User: The target is a C-type lectin domain-containing protein from Neognathae birds, possibly just one domain of it: LINSSLFDKTCYFFSSTTKPWLGAKEFCANFNSHLAIVNTEQENKFLANHIMDNRVFWLGLTDMHTEGNWQWVDGSILSLAFWNSGEPNNVGHEGEDCATIYSSGRWNDATCSNAETWVCERSC

The starting design is a 65-residue minibinder: MEKLLRLLEEFFRNAKVVMRDDDDEDDEDEEAALEETMLEAAKDAARKHGYDLSDEELEEMRRAA

The predicted pose of the binder on its target:
């Protein structure tokens, strides 16, 4: 029952420029990386602690495939979440929302076409 | 090549790269490991654009950024 992946380290790239969510996803893919996927509270806190300003950063989380159903870029369904109060808004969405993370560790949904800073993740 | 160079410049100039280690913090080798990770990521990007850049070429680009 030993999970051999427990010994991997994780590296993150925090951008200083902004892109729409799909552009950020493509950027990460060029570097054999993906937009950050949050698996644990510890990971969420780690990401938040490295955000030093009021910018928000795209995560690899979107409901664009099925409105209201949030899915990570690896295809997994959202279970552990740190949404800000009142997010995501279940009312009136156009069907293309993507998740951002604040320095507080909380998440907001935002229109995927907005230009935001982003976080790529890869094993290292 | 122009597209790749812009991509790599953005990565080297504007990236804050950090490592999360699941065990205790040990900073002695972290800087070297981050540098290695950045070069490997850059090589991956170059290969996706059809180029096989050397470590020396990538280090030159990193220093210039």

Where does it sit?

Advisor: The binder's strand pairs with the target strand running through T10, Y12 and F14. The binder's two helices gather around target F13, F27 and F31, with target K9, K19, N32 and R122 offering polar contacts nearby. None of these binders has been made or tested, so every structure and binding effect is a prediction. Each mutant is built on and compared with the incumbent, the best design so far.

User: Would the binder bind better or worse after D22G?

Advisor: Neither, it is predicted to be similar. Binder D22 lies in a loop and only grazes target L6 and D8. Glycine keeps no lasting contact, but there seems little to lose. The start remains the incumbent.

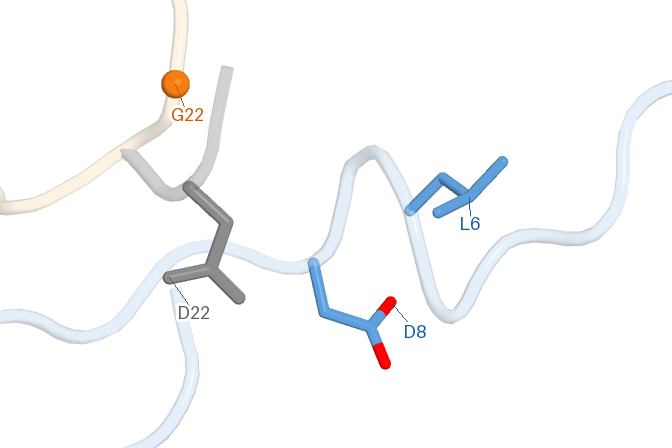
D22G beside target L6 and D8, with the old side chain in gray, the new in orange and target residues in blue. These views use one predicted model apiece and draw its polar contacts as dashes; the text counts only contacts that most of the models share.

User: Do F11N and K48R sacrifice binding strength?

Advisor: Yes, predicted strength falls sharply, and the pair is dropped. Binder F11, in the first helix, nestles among target F13, F27 and F31, while K48, in the second, rests on target A29, N30 and N32. The mutant cannot be placed reliably. A small polar asparagine seems a poor match for that aromatic cluster, though neither mutation is isolated.

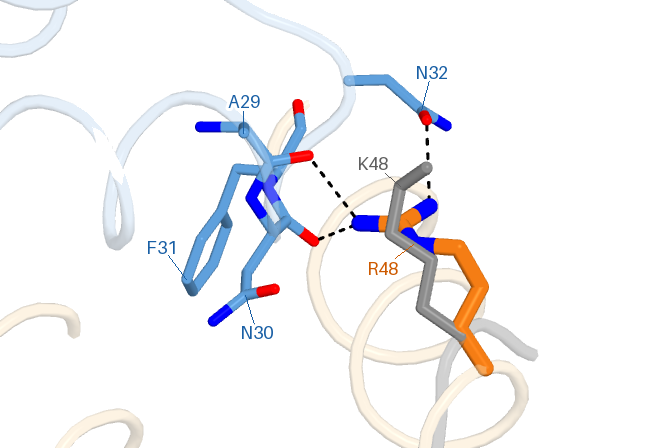
K48R with target A29, N30, F31 and N32.

User: Tell me whether D44E improves affinity for the target.

Advisor: No, predicted affinity drops, so D44 stays. From the binder's second helix, aspartate touches target N32 and forms a salt bridge with target R122. Glutamate keeps only the N32 contact, and binder A45 loses its backbone hydrogen bond to target N30. The charge is unchanged, so the extra length probably spoils the fit.

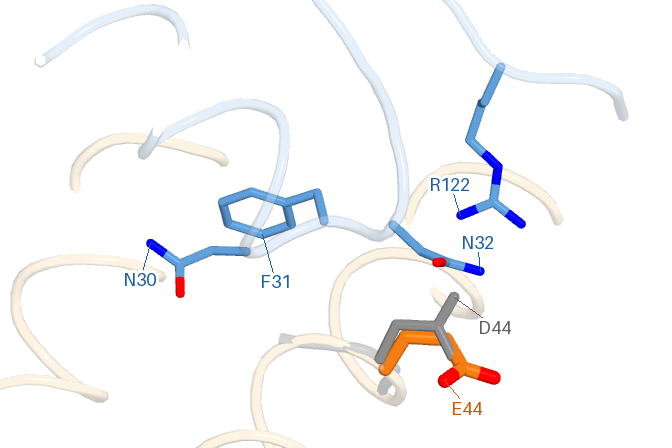
D44E with target N30, F31, N32 and R122.

User: Is binding better or worse after K16E and H49K?

Advisor: Neither, it should be similar, and the incumbent stands. In the binder's strand, E16 keeps the backbone pairing with target F14 but lacks lysine's hydrogen bond to the target H50 backbone. Binder position 49 merely brushes target N30 either way. The H50 bond looks dispensable.

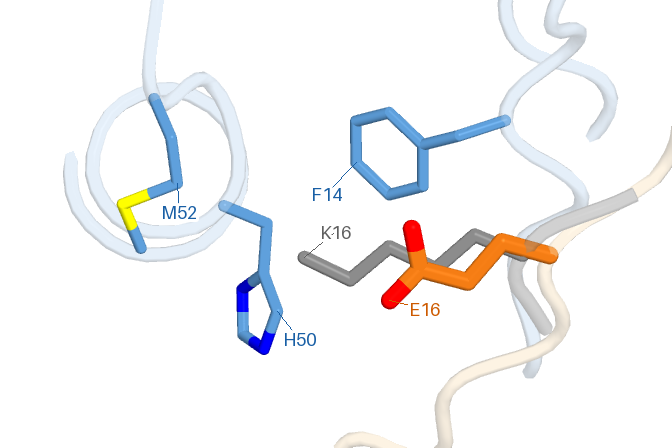
K16E near target F14, H50 and M52.

User: Does A41E sacrifice binding strength?

Advisor: Yes, the predicted loss is large, and A41 is retained. This alanine in the binder's second helix fits against target F31 and R122. With glutamate, no dependable binding arrangement emerges. Despite the nearby arginine, the space probably cannot take a longer, charged side chain.

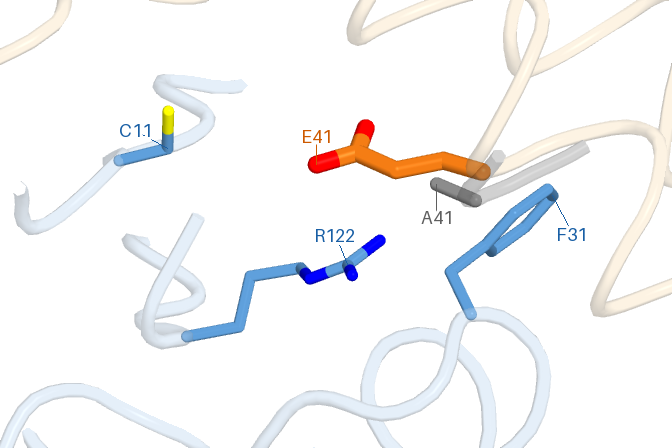
A41E with target C11, F31 and R122.

User: Do M19Q and R20I improve affinity?

Advisor: No, computed affinity drops, and neither is kept. Both lie in the binder's strand. Q19 still meets target K9, C11 and C124, but is more polar than methionine. I20 keeps the backbone pairing with target T10, yet gives up arginine's hydrogen bond to target Y12 and salt bridge with target E43. Either mutation could be responsible.

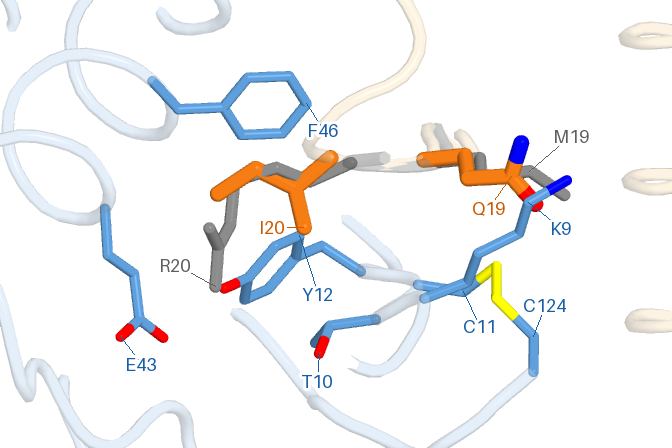
R20I and M19Q among target K9, T10, C11, Y12, E43, F46 and C124.

User: Would binding be better or worse with L7M and M19Q?

Advisor: Worse, according to the prediction, so the incumbent holds. In the binder's first helix, M7 covers target F27, N30 and F31 just as leucine does. Q19 stays on target C11 and C124 but leaves K9. M19Q is common to both weaker mutants, hinting that the cysteines prefer a nonpolar neighbour, but it never appears alone.

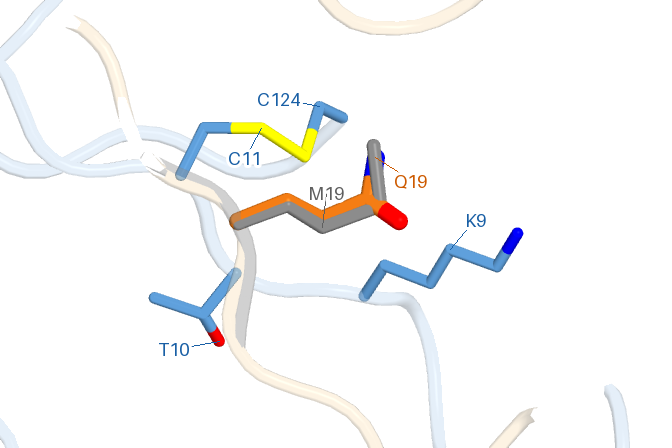
M19Q with target K9, T10, C11 and C124.

User: Do F11M and A41L cost binding strength?

Advisor: Yes, a great deal in the prediction, and both are discarded. Binder F11 and A41 each touch target F31, and the mutant finds no convincing position on the target. Both replacements are hydrophobic, so shape may be the problem: methionine lacks the ring and leucine adds bulk. Their effects cannot be separated.

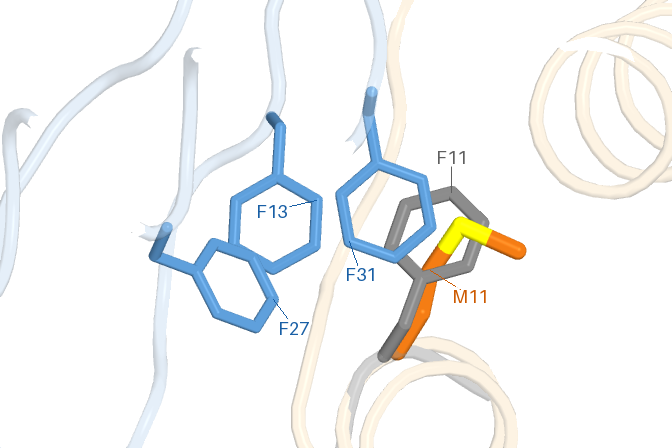
F11M with target F13, F27 and F31.

User: Tell me whether R20K improves affinity.

Advisor: No, predicted affinity is steady, and R20 stays. Lysine keeps the backbone pairing with target T10 and lies along target Y12, Q42 and F46, without the Y12 hydrogen bond or E43 salt bridge. Losing those bonds therefore seems insufficient to explain the drop with M19Q and R20I.

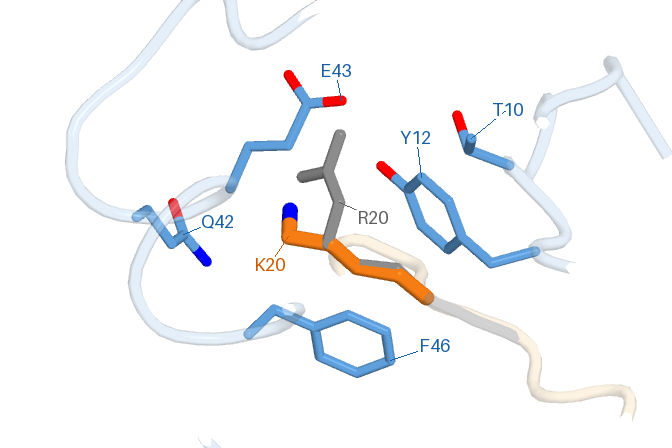
R20K with target T10, Y12, Q42, E43 and F46.

User: Would the binder bind better or worse after N14H?

Advisor: Better, in the prediction, and this mutant becomes the incumbent. At the end of the binder's first helix, histidine hydrogen-bonds to target S16 and leans on target T17, just as asparagine does. Binder K16 also loses its bond to target H50. These contacts do not explain the gain.

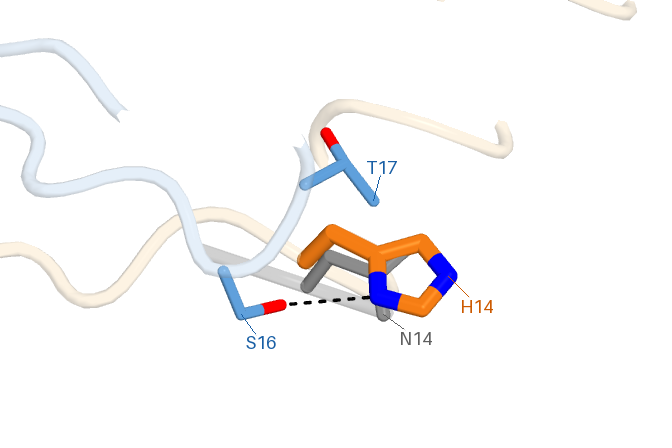
N14H beside target S16 and T17.

User: Do L8M and V17A sacrifice binding strength?

Advisor: Yes, predicted strength is far lower, so neither carries forward. Binder L8, in the first helix, rests on target F31, and V17, in the strand, on target F13. Neither replacement holds a stable target contact. Poorer coverage of the aromatic patch is a likely cause, though the share of each is unclear.

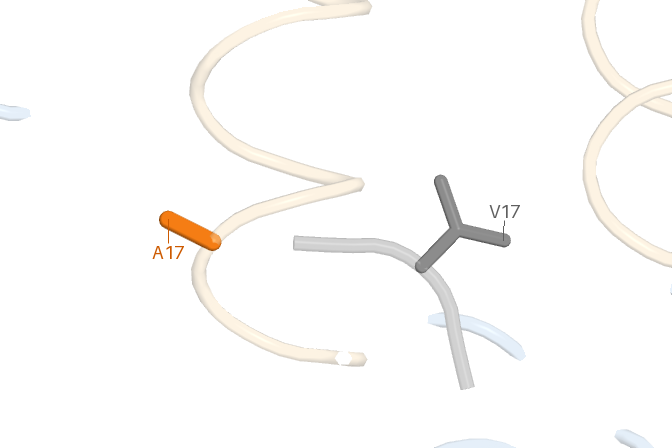
V17A, with the old binder laid onto the new pose and no target residue close enough to draw.

User: Do D21S and T37G improve affinity?

Advisor: No, modelled affinity drops, and the incumbent remains. In the binder's loop, S21 still touches target K9 but cannot form aspartate's salt bridge. In the second helix, glycine gives up T37's contacts with target C11, F13 and C124. The salt bridge also vanishes in the harmless R20K mutant, so suspicion leans toward the glycine, which can also destabilize a helix.

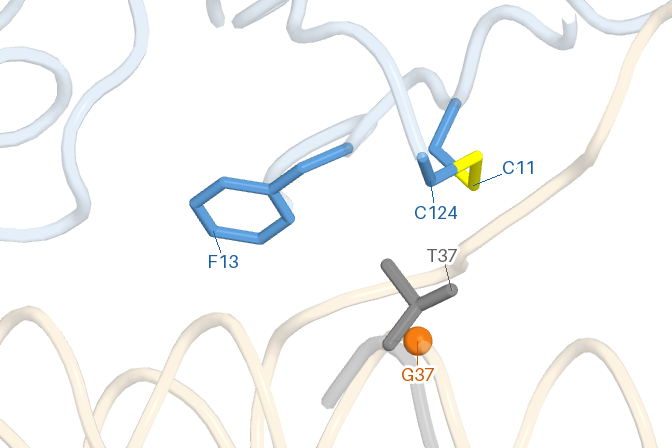
T37G with target C11, F13 and C124.

User: Is binding better or worse after A15I and K16R?

Advisor: Better, as computed, and both join the incumbent. In the binder's strand, A15 scarcely reaches target F13 and F14, whereas isoleucine settles against target F13, S15 and F27, plausibly filling a hydrophobic gap. R16 lies on target F14 and restores the bond to the target H50 backbone. This mutant alone cannot divide the credit.

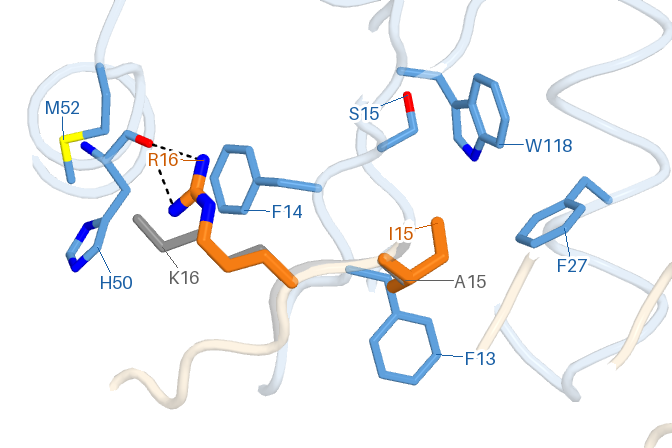
K16R and A15I among target F13, F14, S15, F27, H50, M52 and W118.

User: Does D23E sacrifice binding strength?

Advisor: No, predicted strength is preserved, though the incumbent keeps D23. This binder loop residue skims target L6 as aspartate and target F7 as glutamate. It seems too peripheral for length to matter.

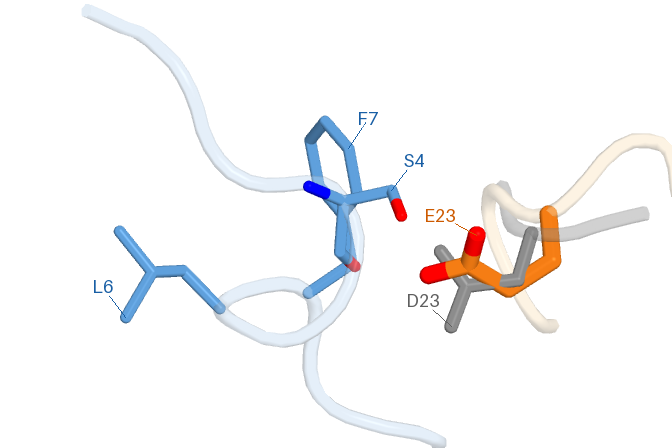
D23E near target S4, L6 and F7.

User: Tell me whether R16K improves affinity.

Advisor: No, affinity is expected to hold steady, and R16 remains. Lysine keeps the backbone pairing with target F14 but loses the side-chain contact with it and the bond to target H50. Since that costs no clear amount, A15I probably supplies the earlier gain.

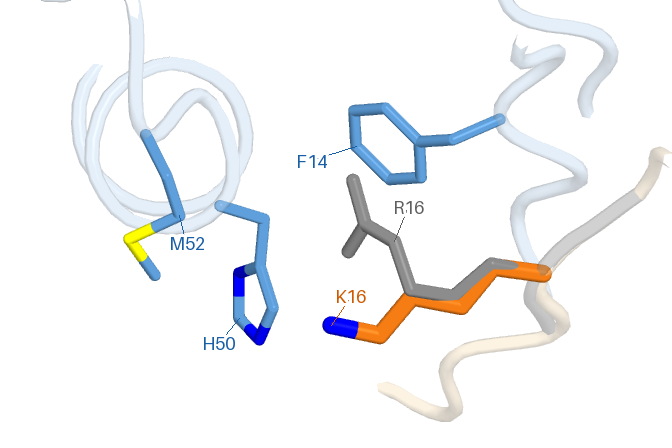
R16K with target F14, H50 and M52.

User: Would binding be better or worse with R16K and E25M together?

Advisor: Better, by prediction, making this the new incumbent. K16 again keeps just the backbone pairing with target F14. In the binder's loop, E25 has no lasting target contact, but methionine lies against target K9. That lysine also gains a hydrogen bond from the binder D21 backbone and a salt bridge with binder D24. R16K alone is neutral, so E25M likely helps, perhaps by settling the loop around K9.

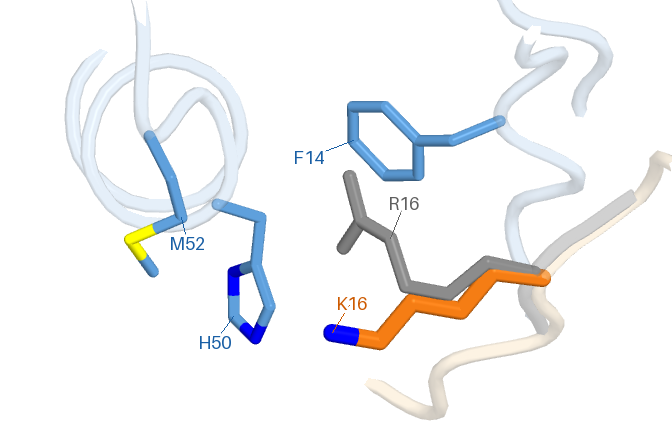
R16K beside target F14, H50 and M52.

User: Do I15T and M19F sacrifice binding strength?

Advisor: Yes, predicted strength plunges, and both are rejected. In the binder's strand, T15 keeps target F27 but loses F13 and S15. F19 stays on target C11 and C124 but leaves K9, which also loses its salt bridge with binder D24. Threonine may be too small and polar, or phenylalanine too bulky, or both.

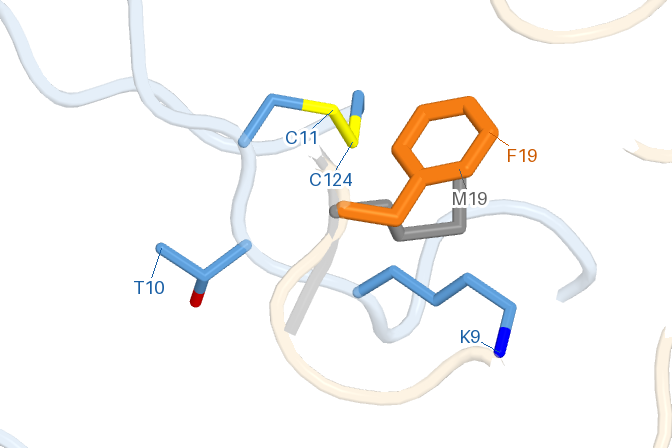
M19F with target K9, T10, C11 and C124.

User: Do I15E and K48M improve affinity?

Advisor: No, predicted affinity drops, leaving the incumbent in place. Binder E15 reaches target F13, S15 and F27 as isoleucine does, but puts a charge against aromatic rings, which is probably unfavorable. Binder M48 keeps target N30 and N32 and loses A29, so it may contribute too.

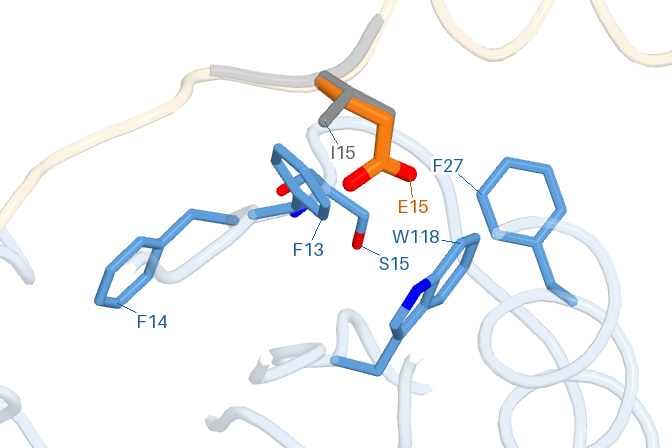
I15E with target F13, F14, S15, F27 and W118.

User: Would the binder bind better or worse after K16F and K48T?

Advisor: Far worse, the prediction says, and neither is adopted. Binder F16 touches target F13 and no longer pairs with the target F14 backbone, while binder H14 loses its hydrogen bonds to target S16. Binder T48 hardly reaches target N30. The strand appears to slip out of place, though either mutation could be the trigger.

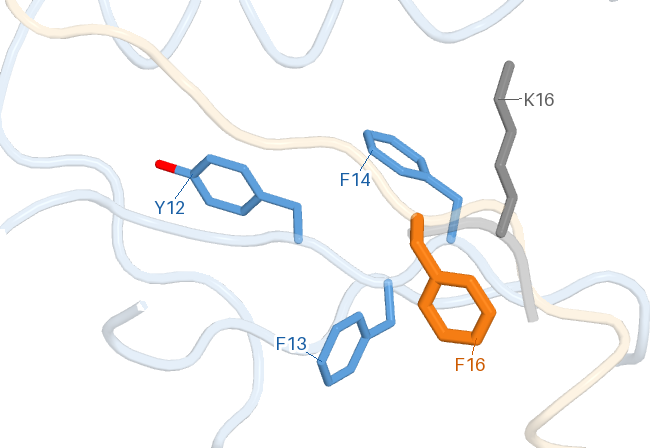
K16F with target Y12, F13 and F14.

User: Which design is best overall?

Advisor: The incumbent, carrying N14H, A15I and E25M, with position 16 back at lysine. It is predicted to bind far better than the start, and its modelled interface is confident: MEKLLRLLEEFFRHIKVVMRDDDDMDDEDEEAALEETMLEAAKDAARKHGYDLSDEELEEMRRAA

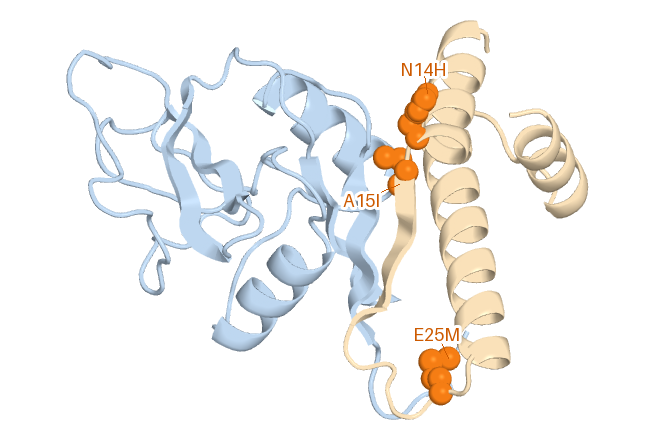
The final complex, with the target in pale blue, the binder in pale orange and side chains that differ from the start as orange spheres.

User: What does this target want from a binder?

Advisor: The predictions favor a strand paired through binder positions 16, 18 and 20 with target F14, Y12 and T10, plus close hydrophobic cover for target F13, F27 and F31. That cover comes from leucines at binder 7 and 8, aromatic F11, branched I15 and V17, and small A41. Binder M19 and T37 cover target C11 and C124.

At the edges, they favor binder H14 at target S16, the short acid D44 at target R122, K48 along target N30 and N32, and M25 beside target K9. Binder 16 tolerates lysine, arginine or glutamate, 20 takes either lysine or arginine, and loop positions 22 and 23 appear forgiving.

The clearest things to avoid are glutamate at binder 41 or 44. Paired mutants also argue, less directly, against bulk at 41, losing the ring at 11, polar residues at 15 or 19, phenylalanine at 16 or 19, and trimming the side chains at 17 or 37.